# Mutating an antibody Fv against a bacterial toxin

The target is a toxin from the Bacteroidota/Chlorobiota group: MVEIRFTRKAVEDLSDIWNYTADRWSERQADIYYRLLIASCRKLAGNPVLFGREYKELGEKVYGFKVNKHIVFYRIPDDGAIEVVRILHERMDLSNRFVD

The starting Fv, with heavy (HC) and light (LC) chains each numbered sequentially: VH: DVQLQESGPSLVKPSQTLSLTCSVTGDSITRDEWSWIRKFPGNRLEYMGYVNYDGSTAYNPSLKSRISITRDTSKNQYYLDLNSVTTEDTATYYCANLDDGYWGQGTLVTVSA VL: DIVLTQSPATLSVTPGNSVSLSCRASQSVDLLLHWYQQKSHESPRLLIKAAELLESGIPSRFSGSGSGTDFTLSINSVETEDFGMYFCQQSWSWLYTFGGGTKLEIK

In silico complex, binder last:
């Protein structure tokens, strides 16, 4: 099984997305969207180079995978795991928000 | 809002190349994955392939080396070329962004002598 | 290829009644199963993303459920505008596939 790890910042991004979605729509919608994000990460872990695009503008070997209106940013450590580093809305200023 | 529109010939002769254009407005084709799908008579849908944000492509193996998807980022357009067509390629062709659910209106292409 | 099998092929319903449409995948697609509506002479319209996520502008009488291999689209109190073709589509594989469709028609 390919391991999927989430950095502290990625966990905070997930929480922020959940809270935003719950406030704007409902807790039910927020739960569904969270499950979509996690399912998409499981898909990604199956072939992380195929599904992702490299975001050279954000850093060396930073990959991104679009899920609905968000981009899952990740790296592929040497141990074969997937490390999700950020999950940001596609319309954000990615260069500024990635490094926060 | 994002809009996609197919254009190209409605009739193509067997053995020729089917060439279609998708014009995209409301978003840049450098931001996402852009696909071609076709619908055969009898309502069967077939995913043909995509061009991605970086210009990379992937094609349905059933189309082998007959298919080519390209783009022109300065015109915000992407293209389908399907070589060596037969009557079995008669279908309605759609361009689409499947992630966001945007589809063109579709264009019927008939392959006939 | 991941085969999506839809049933029934045709579903006749009197407006006001509720219906359920089935989509079964040949292998697990997790939650990555989507539902489209296509009326005559129109392009497909995305109704539900990821099994259950209702798209903006789609009436709340539409709902989806399922995961893995078995998925259901439900329409509560069918309206005349709902008649047409319904397709499921999976995005678990990069090679997306569609179901054969269910035609919803007036009884």
């Amino acid at each position: 099984m390919v391991e999927i790890r989430f950095t502290r910042k990625a966990v905070e991004d997930l929480s922020d997305i959940w809270n935003y979605t719950a406030d704007r729509w409902s807790e039910r919608q927020a739960d569904i969207y969270y499950r979509l994000l996690i399912a998409s990460c499981r898909k990604l872990a199956g072939n992380p180079v195929l599904f992702g695009r490299e975001y050279k503008e954000l850093g060396e070997k930073v990959y991104g995978f679009k899920v609905n209106k968000h981009i899952v940013f990740y790296r592929i450590p040497d141990d074969g795991a997937i490390e999700v580093v950020r999950i940001l809305h596609e319309r954000m200023d990615l260069s500024n928000r990635f490094v926060d | 809002d994002v809009q996609l529109q197919e254009s190209g010939p409605s009739l193509v002769k067997p053995s020729q190349t089917l060439s279609l254009t998708c014009s995209v407005t409301g978003d840049s084709i450098t931001r996402d994955e852009w696909s071609w799908i076709r619908k055969f008579p009898g309502n069967r849908l077939e995913y043909m392939g995509y061009v991605n944000y970086d210009g990379s492509t992937a094609y349905n193996p059933s189309l082998k080396s007959r298919i080519s998807i390209t783009r022109d980022t300065s015109k915000n357009q992407y293209y389908l070329d399907l070589n060596s067509v037969t009557t079995e390629d008669t279908a309605t062709y759609y361009c689409a962004n499947l992630d966001d659910g945007y589809w063109g209106q579709g264009t019927l292409v008939t392959v006939s002598a | 290829d991941i085969v999506l099998t839809q049933s029934p092929a045709t579903l006749s319903v009197t407006p006001g009644n509720s219906v359920s449409l089935s989509c079964r995948a040949s292998q697990s697609v997790d939650l990555l199963l989507h539902w489209y509506q296509q009326k005559s002479h129109e392009s497909p319209r995305l109704l539900i993303k990821a099994a259950e996520l209702l798209e903006s502008g789609i009436p709340s009488r539409f709902s989806g459920s399922g995961s893995g291999t078995d998925f259901t689209l439900s329409i509560n109190s069918v309206e005349t505008e709902d008649f047409g073709m319904y397709f499921c589509q999976q995005s678990w594989s990069w090679l997306y596939t569609f179901g054969g469709g269910t035609k919803l028609e007036i009884k």

All structures and binding outcomes here are computed predictions, not measurements.

Candidate 1. Here's the takeaway for proline in place of HC Asp32, glutamate in place of HC Asp100 and arginine in place of LC Ser91: predicted binding holds steady. Proline gives up one salt bridge to target Lys66, while glutamate preserves the other. LC Arg91 retains the hydrogen bond to target Lys43, which comes from its backbone. The starting design remains the parent sequence.

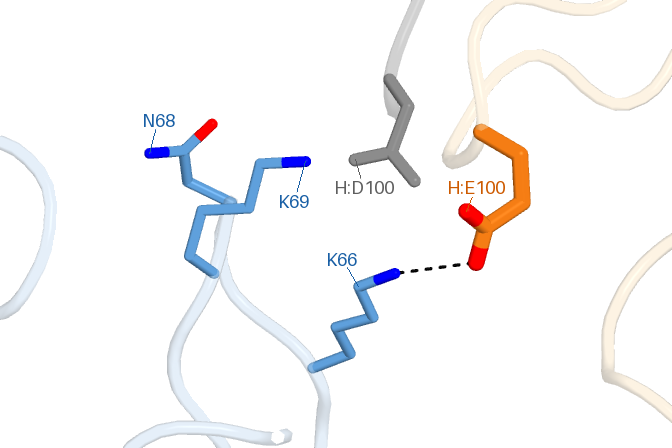
Glutamate (orange) in place of HC Asp100 (gray), with target Lys66, Asn68 and Lys69 (blue). Only one of the repeated predictions is pictured each time, with dashes for its possible hydrogen bonds; the text counts only contacts that most of the models share.

Candidate 2. With valine in place of LC Leu32, modelled binding comes out weaker than for the parent sequence. Leucine rests against target Lys43, whereas the shorter valine hardly reaches it, suggesting that this position needs length. The mutation is dropped.

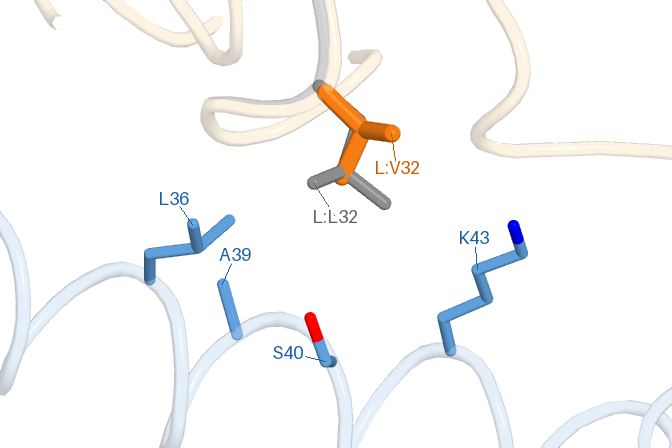
Valine in place of LC Leu32, with target Leu36, Ala39, Ser40 and Lys43.

Candidate 3. Our model suggests that asparagine in place of HC Asp100, glutamate in place of LC Asp30 and isoleucine in place of LC Leu53 together hinder recognition. The HC 100 salt bridge to target Lys66 becomes a hydrogen bond, though LC Glu30 still pairs with target Arg42. LC Ile53 loses target Tyr33, and LC Leu31 loses target Ala39. Any of these losses could matter, and the parent stands.

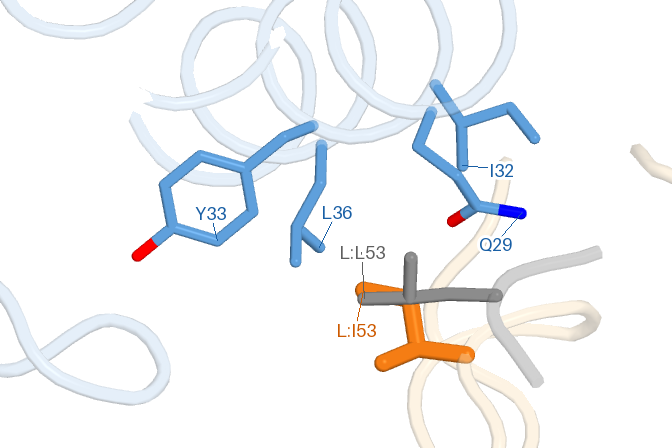
Isoleucine in place of LC Leu53, with target Gln29, Ile32, Tyr33 and Leu36.

Candidate 4. Predicted affinity with phenylalanine in place of LC Asp30 stands far below that of the parent. Aspartate touches target Ala39 and forms a salt bridge with target Arg42; the ring only leans on that arginine. LC Leu31 also loses target Ala39. The missing charge pair is the likeliest cause, and aspartate stays.

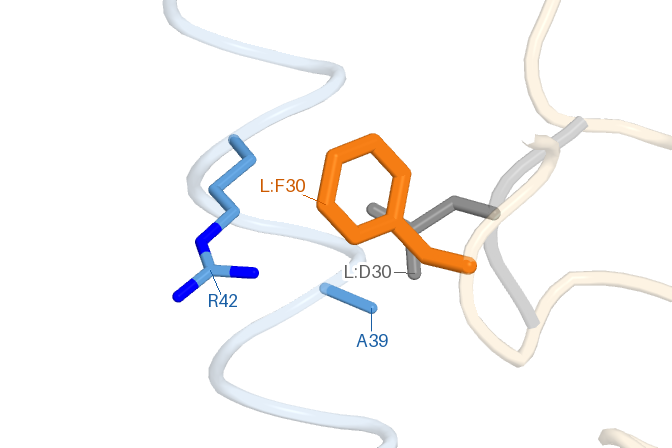
Phenylalanine in place of LC Asp30, with target Ala39 and Arg42.

Candidate 5. The takeaway for histidine in place of HC Ala58: predicted binding improves. Alanine makes no lasting contact, but the larger ring reaches Leu50 in a target loop, probably burying more hydrophobic surface. LC Trp94 also picks up target Phe51, though it does so in weaker candidates too. This becomes the parent sequence.

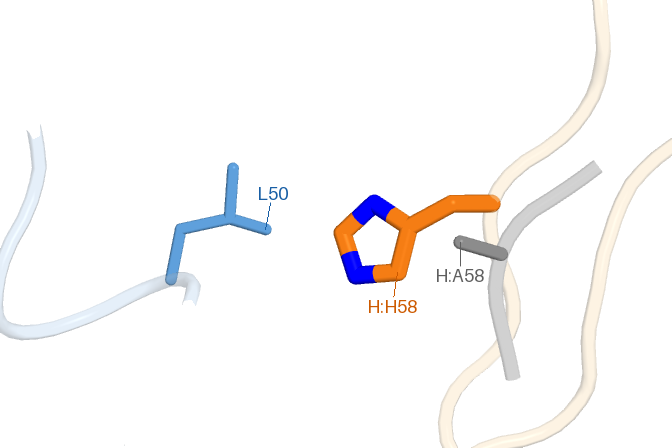
Histidine in place of HC Ala58, with target Leu50.

Candidate 6. With leucine in place of LC Asp30, glycine in place of LC Leu32 and phenylalanine in place of LC Trp92, computed binding comes out far weaker. The original residues hold Ala39, Arg42 and Lys43 on a target helix. The mutant has no reliably modelled placement, so losing that grip is only a plausible explanation. The parent is unchanged.

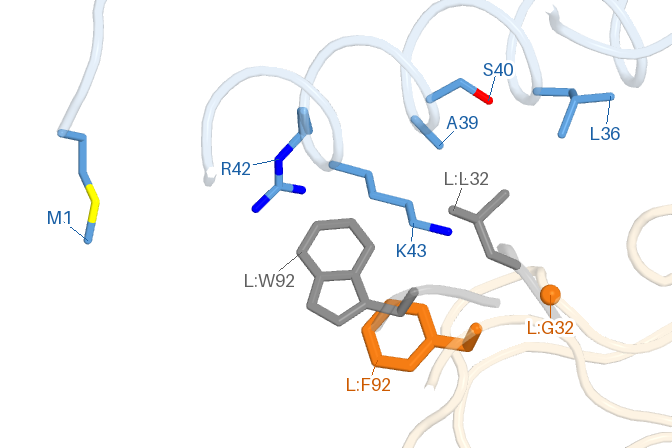
Phenylalanine in place of LC Trp92 and glycine in place of LC Leu32, with target Leu36, Ala39, Ser40, Arg42 and Lys43.

Candidate 7. Our model suggests that phenylalanine in place of LC Leu32 has little effect on recognition. The ring keeps target Lys43 and adds target Ala39 and Ser40. Losses elsewhere may offset this: LC Asp30 leaves target Ala39, LC Trp94 leaves target Phe51, and LC Glu52 loses its salt bridge to target Arg28. The parent keeps leucine.

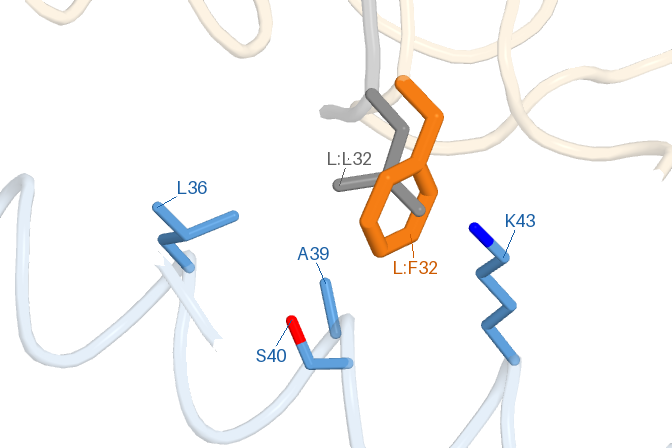
Phenylalanine in place of LC Leu32, with target Leu36, Ala39, Ser40 and Lys43.

Candidate 8. Expected affinity with glutamate in place of HC Arg31, glutamine in place of HC Glu33 and phenylalanine in place of LC Leu32 stands above that of the parent. Reversing the charge at HC 31 turns an unengaged residue into a salt bridge partner for target Arg53. HC 33 makes no stable contact either way, and LC Phe32 spreads across target Leu36, Ala39, Ser40 and Lys43. Since phenylalanine alone is neutral, the HC pair probably contributes, perhaps through the new bridge. All three mutations carry forward.

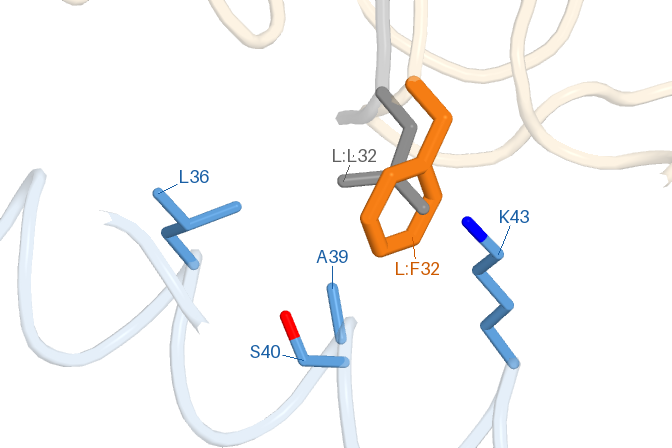
Phenylalanine in place of LC Leu32, with target Leu36, Ala39, Ser40 and Lys43.

Candidate 9. Here's the takeaway for tryptophan in place of HC Tyr53, glutamine in place of LC Asp30 and asparagine in place of LC Phe32: predicted binding deteriorates sharply. In the parent, the tyrosine lies against target Arg53 and hydrogen-bonds to the backbone of target Glu54. The LC mutations remove a charge and a ring facing the helix, but the new complex is too uncertain to assign blame. None is kept.

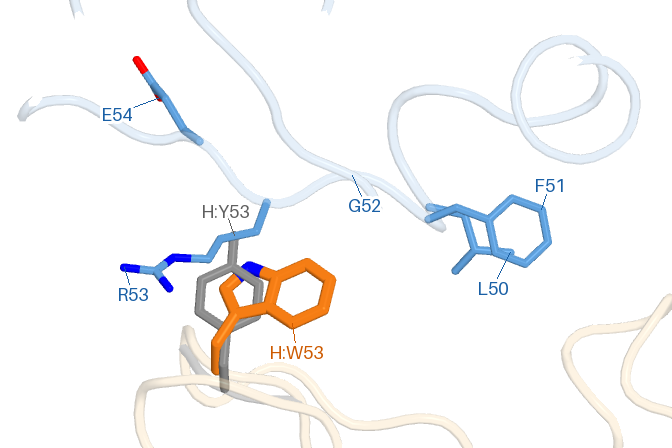
Tryptophan in place of HC Tyr53, with target Leu50 through Glu54.

Candidate 10. With isoleucine in place of HC Asn52, proline in place of HC His58 and glutamine in place of LC Lys49, modelled binding comes out weaker. HC 52 has no lasting contact before or after, and LC 49, in the framework, keeps its hydrogen bond to target Asn68. Proline gives up target Leu50, making it the main suspect given candidate 5. The parent stands.

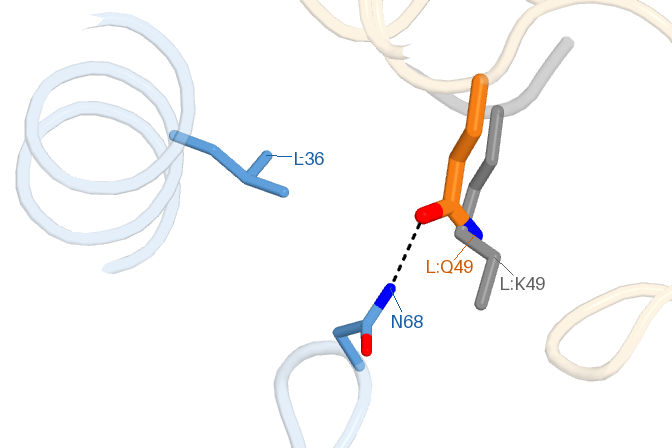
Glutamine in place of LC Lys49, with target Leu36 and Asn68.

Candidate 11. Our model suggests that serine in place of HC Asp54, asparagine in place of HC Leu98 and isoleucine in place of LC Leu53 together enhance recognition. In this parent, LC Leu53 only grazes the target, whereas isoleucine settles against target Ile32. Neither HC position holds a contact before or after. The packing may help, but isoleucine also appears in the weaker candidate 3 and is not tested alone. All three join the parent sequence.

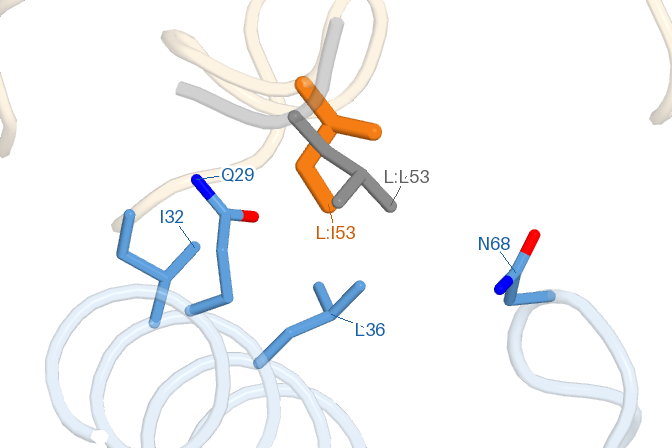
Isoleucine in place of LC Leu53, with target Gln29, Ile32, Leu36 and Asn68.

Candidate 12. Predicted affinity with tryptophan in place of HC Glu31, glutamate in place of HC Asp100 and alanine in place of LC Asp30 stands far below that of the parent. HC Glu100 still pairs with target Lys66, but the salt bridges to target Arg53 and Arg42 vanish, and LC Trp92 slips off the latter. Leaving both arginines unpaired probably explains much of the drop. The mutations are discarded.

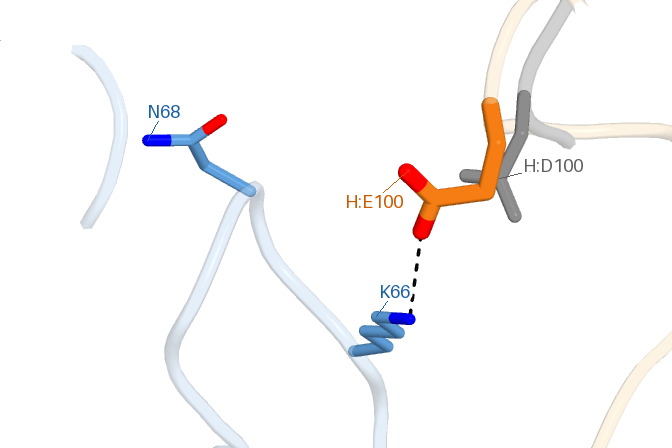
Glutamate in place of HC Asp100, with target Lys66 and Asn68.

Candidate 13. The takeaway for histidine in place of HC Tyr50, leucine in place of LC Phe32 and valine in place of LC Ser91: computed binding deteriorates greatly. Leucine shrinks the ring's broad footprint to target Lys43 alone, histidine loses a faint contact with target Leu50, and valine keeps the backbone hydrogen bond. Gains elsewhere, including a hydrogen bond from HC Asn52 to the target Leu50 backbone, do not compensate. Because leucine and phenylalanine tie in candidate 7, the contacts do not fully explain so large a fall. The parent stays.

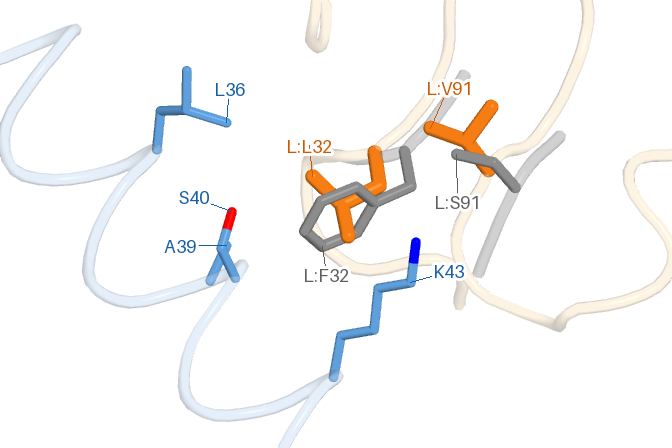
Leucine in place of LC Phe32 and valine in place of LC Ser91, with target Leu36, Ala39, Ser40 and Lys43.

Candidate 14. With serine in place of LC Ala50, aspartate in place of LC Glu52 and glycine in place of LC Trp92, predicted binding comes out far weaker. Serine still meets target Leu36, but the shorter aspartate loses the salt bridge to target Arg35, and glycine has no side chain to cover target Arg42 and Lys43. The Fv shifts, and unchanged LC residues lose their hold on target Ile32, Leu36 and Leu50, suggesting that the replaced side chains help position it. Nothing carries forward.

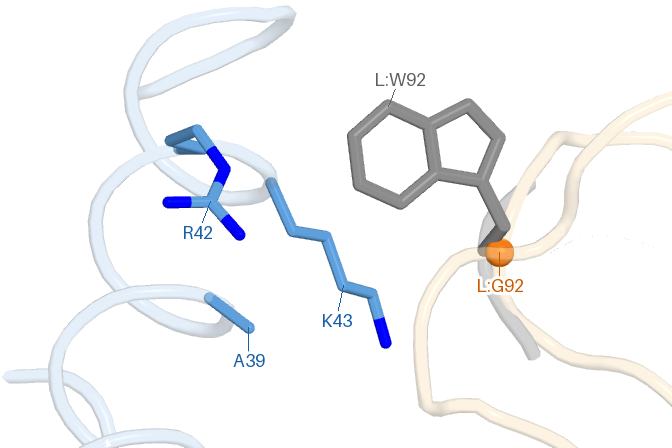
Glycine in place of LC Trp92, with target Ala39, Arg42 and Lys43.

Candidate 15. Our model suggests that phenylalanine in place of HC Tyr53, tyrosine in place of HC Asp100 and aspartate in place of LC Leu31 severely hinder recognition. They remove a hydroxyl from the ring beside target Arg53, the charge paired with target Lys66, and a nonpolar group lying on target Arg35 and Ala39. No dependable complex emerges to show which matters most, and the parent is retained.

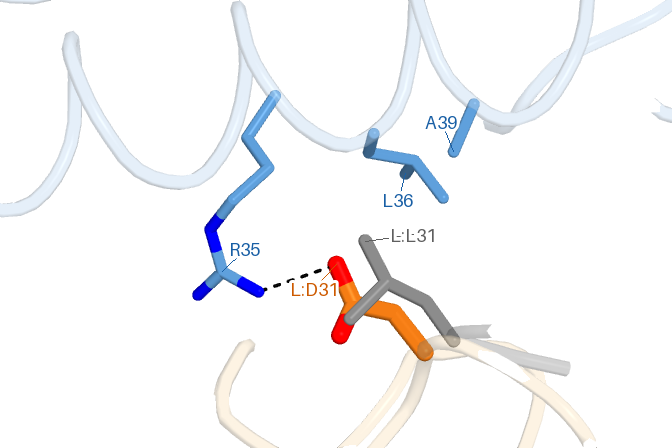
Aspartate in place of LC Leu31, with target Arg35, Leu36 and Ala39.

Candidate 16. Expected affinity with tyrosine in place of HC Glu31, glutamate in place of HC Tyr53 and leucine in place of HC His58 stands below that of the parent. HC Leu58 still covers target Leu50. HC Glu53 lies against target Arg53 without replacing the salt bridge lost at HC 31, a plausible source of the decline. These mutations are dropped.

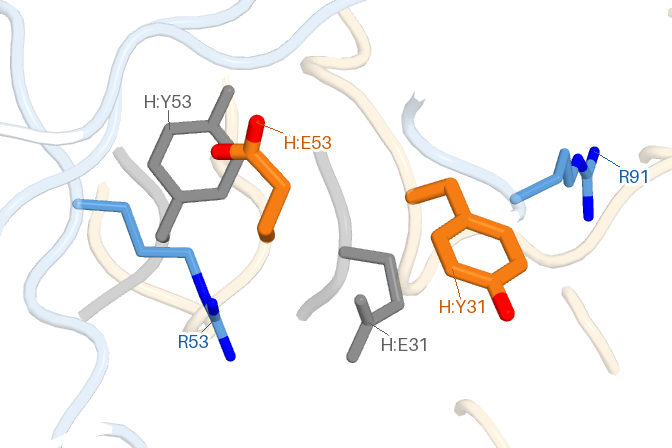
Glutamate in place of HC Tyr53 and tyrosine in place of HC Glu31, with target Arg53 and Arg91.

The best design is candidate 11, predicted to bind far better than the start, with a confidently modelled interface. Its new residues are HC Glu31, Gln33, Ser54, His58 and Asn98, and LC Phe32 and Ile53.

Its sequence: VH: DVQLQESGPSLVKPSQTLSLTCSVTGDSITEDQWSWIRKFPGNRLEYMGYVNYSGSTHYNPSLKSRISITRDTSKNQYYLDLNSVTTEDTATYYCANNDDGYWGQGTLVTVSA VL: DIVLTQSPATLSVTPGNSVSLSCRASQSVDLFLHWYQQKSHESPRLLIKAAEILESGIPSRFSGSGSGTDFTLSINSVETEDFGMYFCQQSWSWLYTFGGGTKLEIK

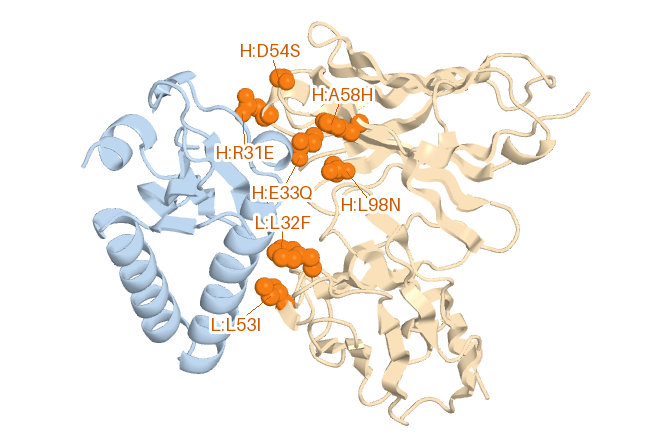
The final complex, with the target pale blue, the binder pale orange and side chains that differ from the start as orange spheres.

Against this target, the predictions favor acidic side chains facing its basic ones. The clearest case is LC Asp30 with target Arg42. Combined mutations also point to HC Glu31 with target Arg53, HC Asp100 with target Lys66, and LC Glu52, long enough to reach target Arg35.

They also favor substantial nonpolar side chains along the target helix: leucine at LC 31, leucine or phenylalanine at LC 32, tryptophan at LC 92, and an aliphatic residue at LC 53 against target Ile32. In the neighboring loop, target Leu50 is covered by LC Trp94 and HC His58, the only mutation that improves predicted binding when tested alone.

What the predictions discourage is removing those acids, shrinking the side chains on the helix or uncovering target Leu50. Even a large aromatic ring appears to be a poor substitute for a well-placed charge.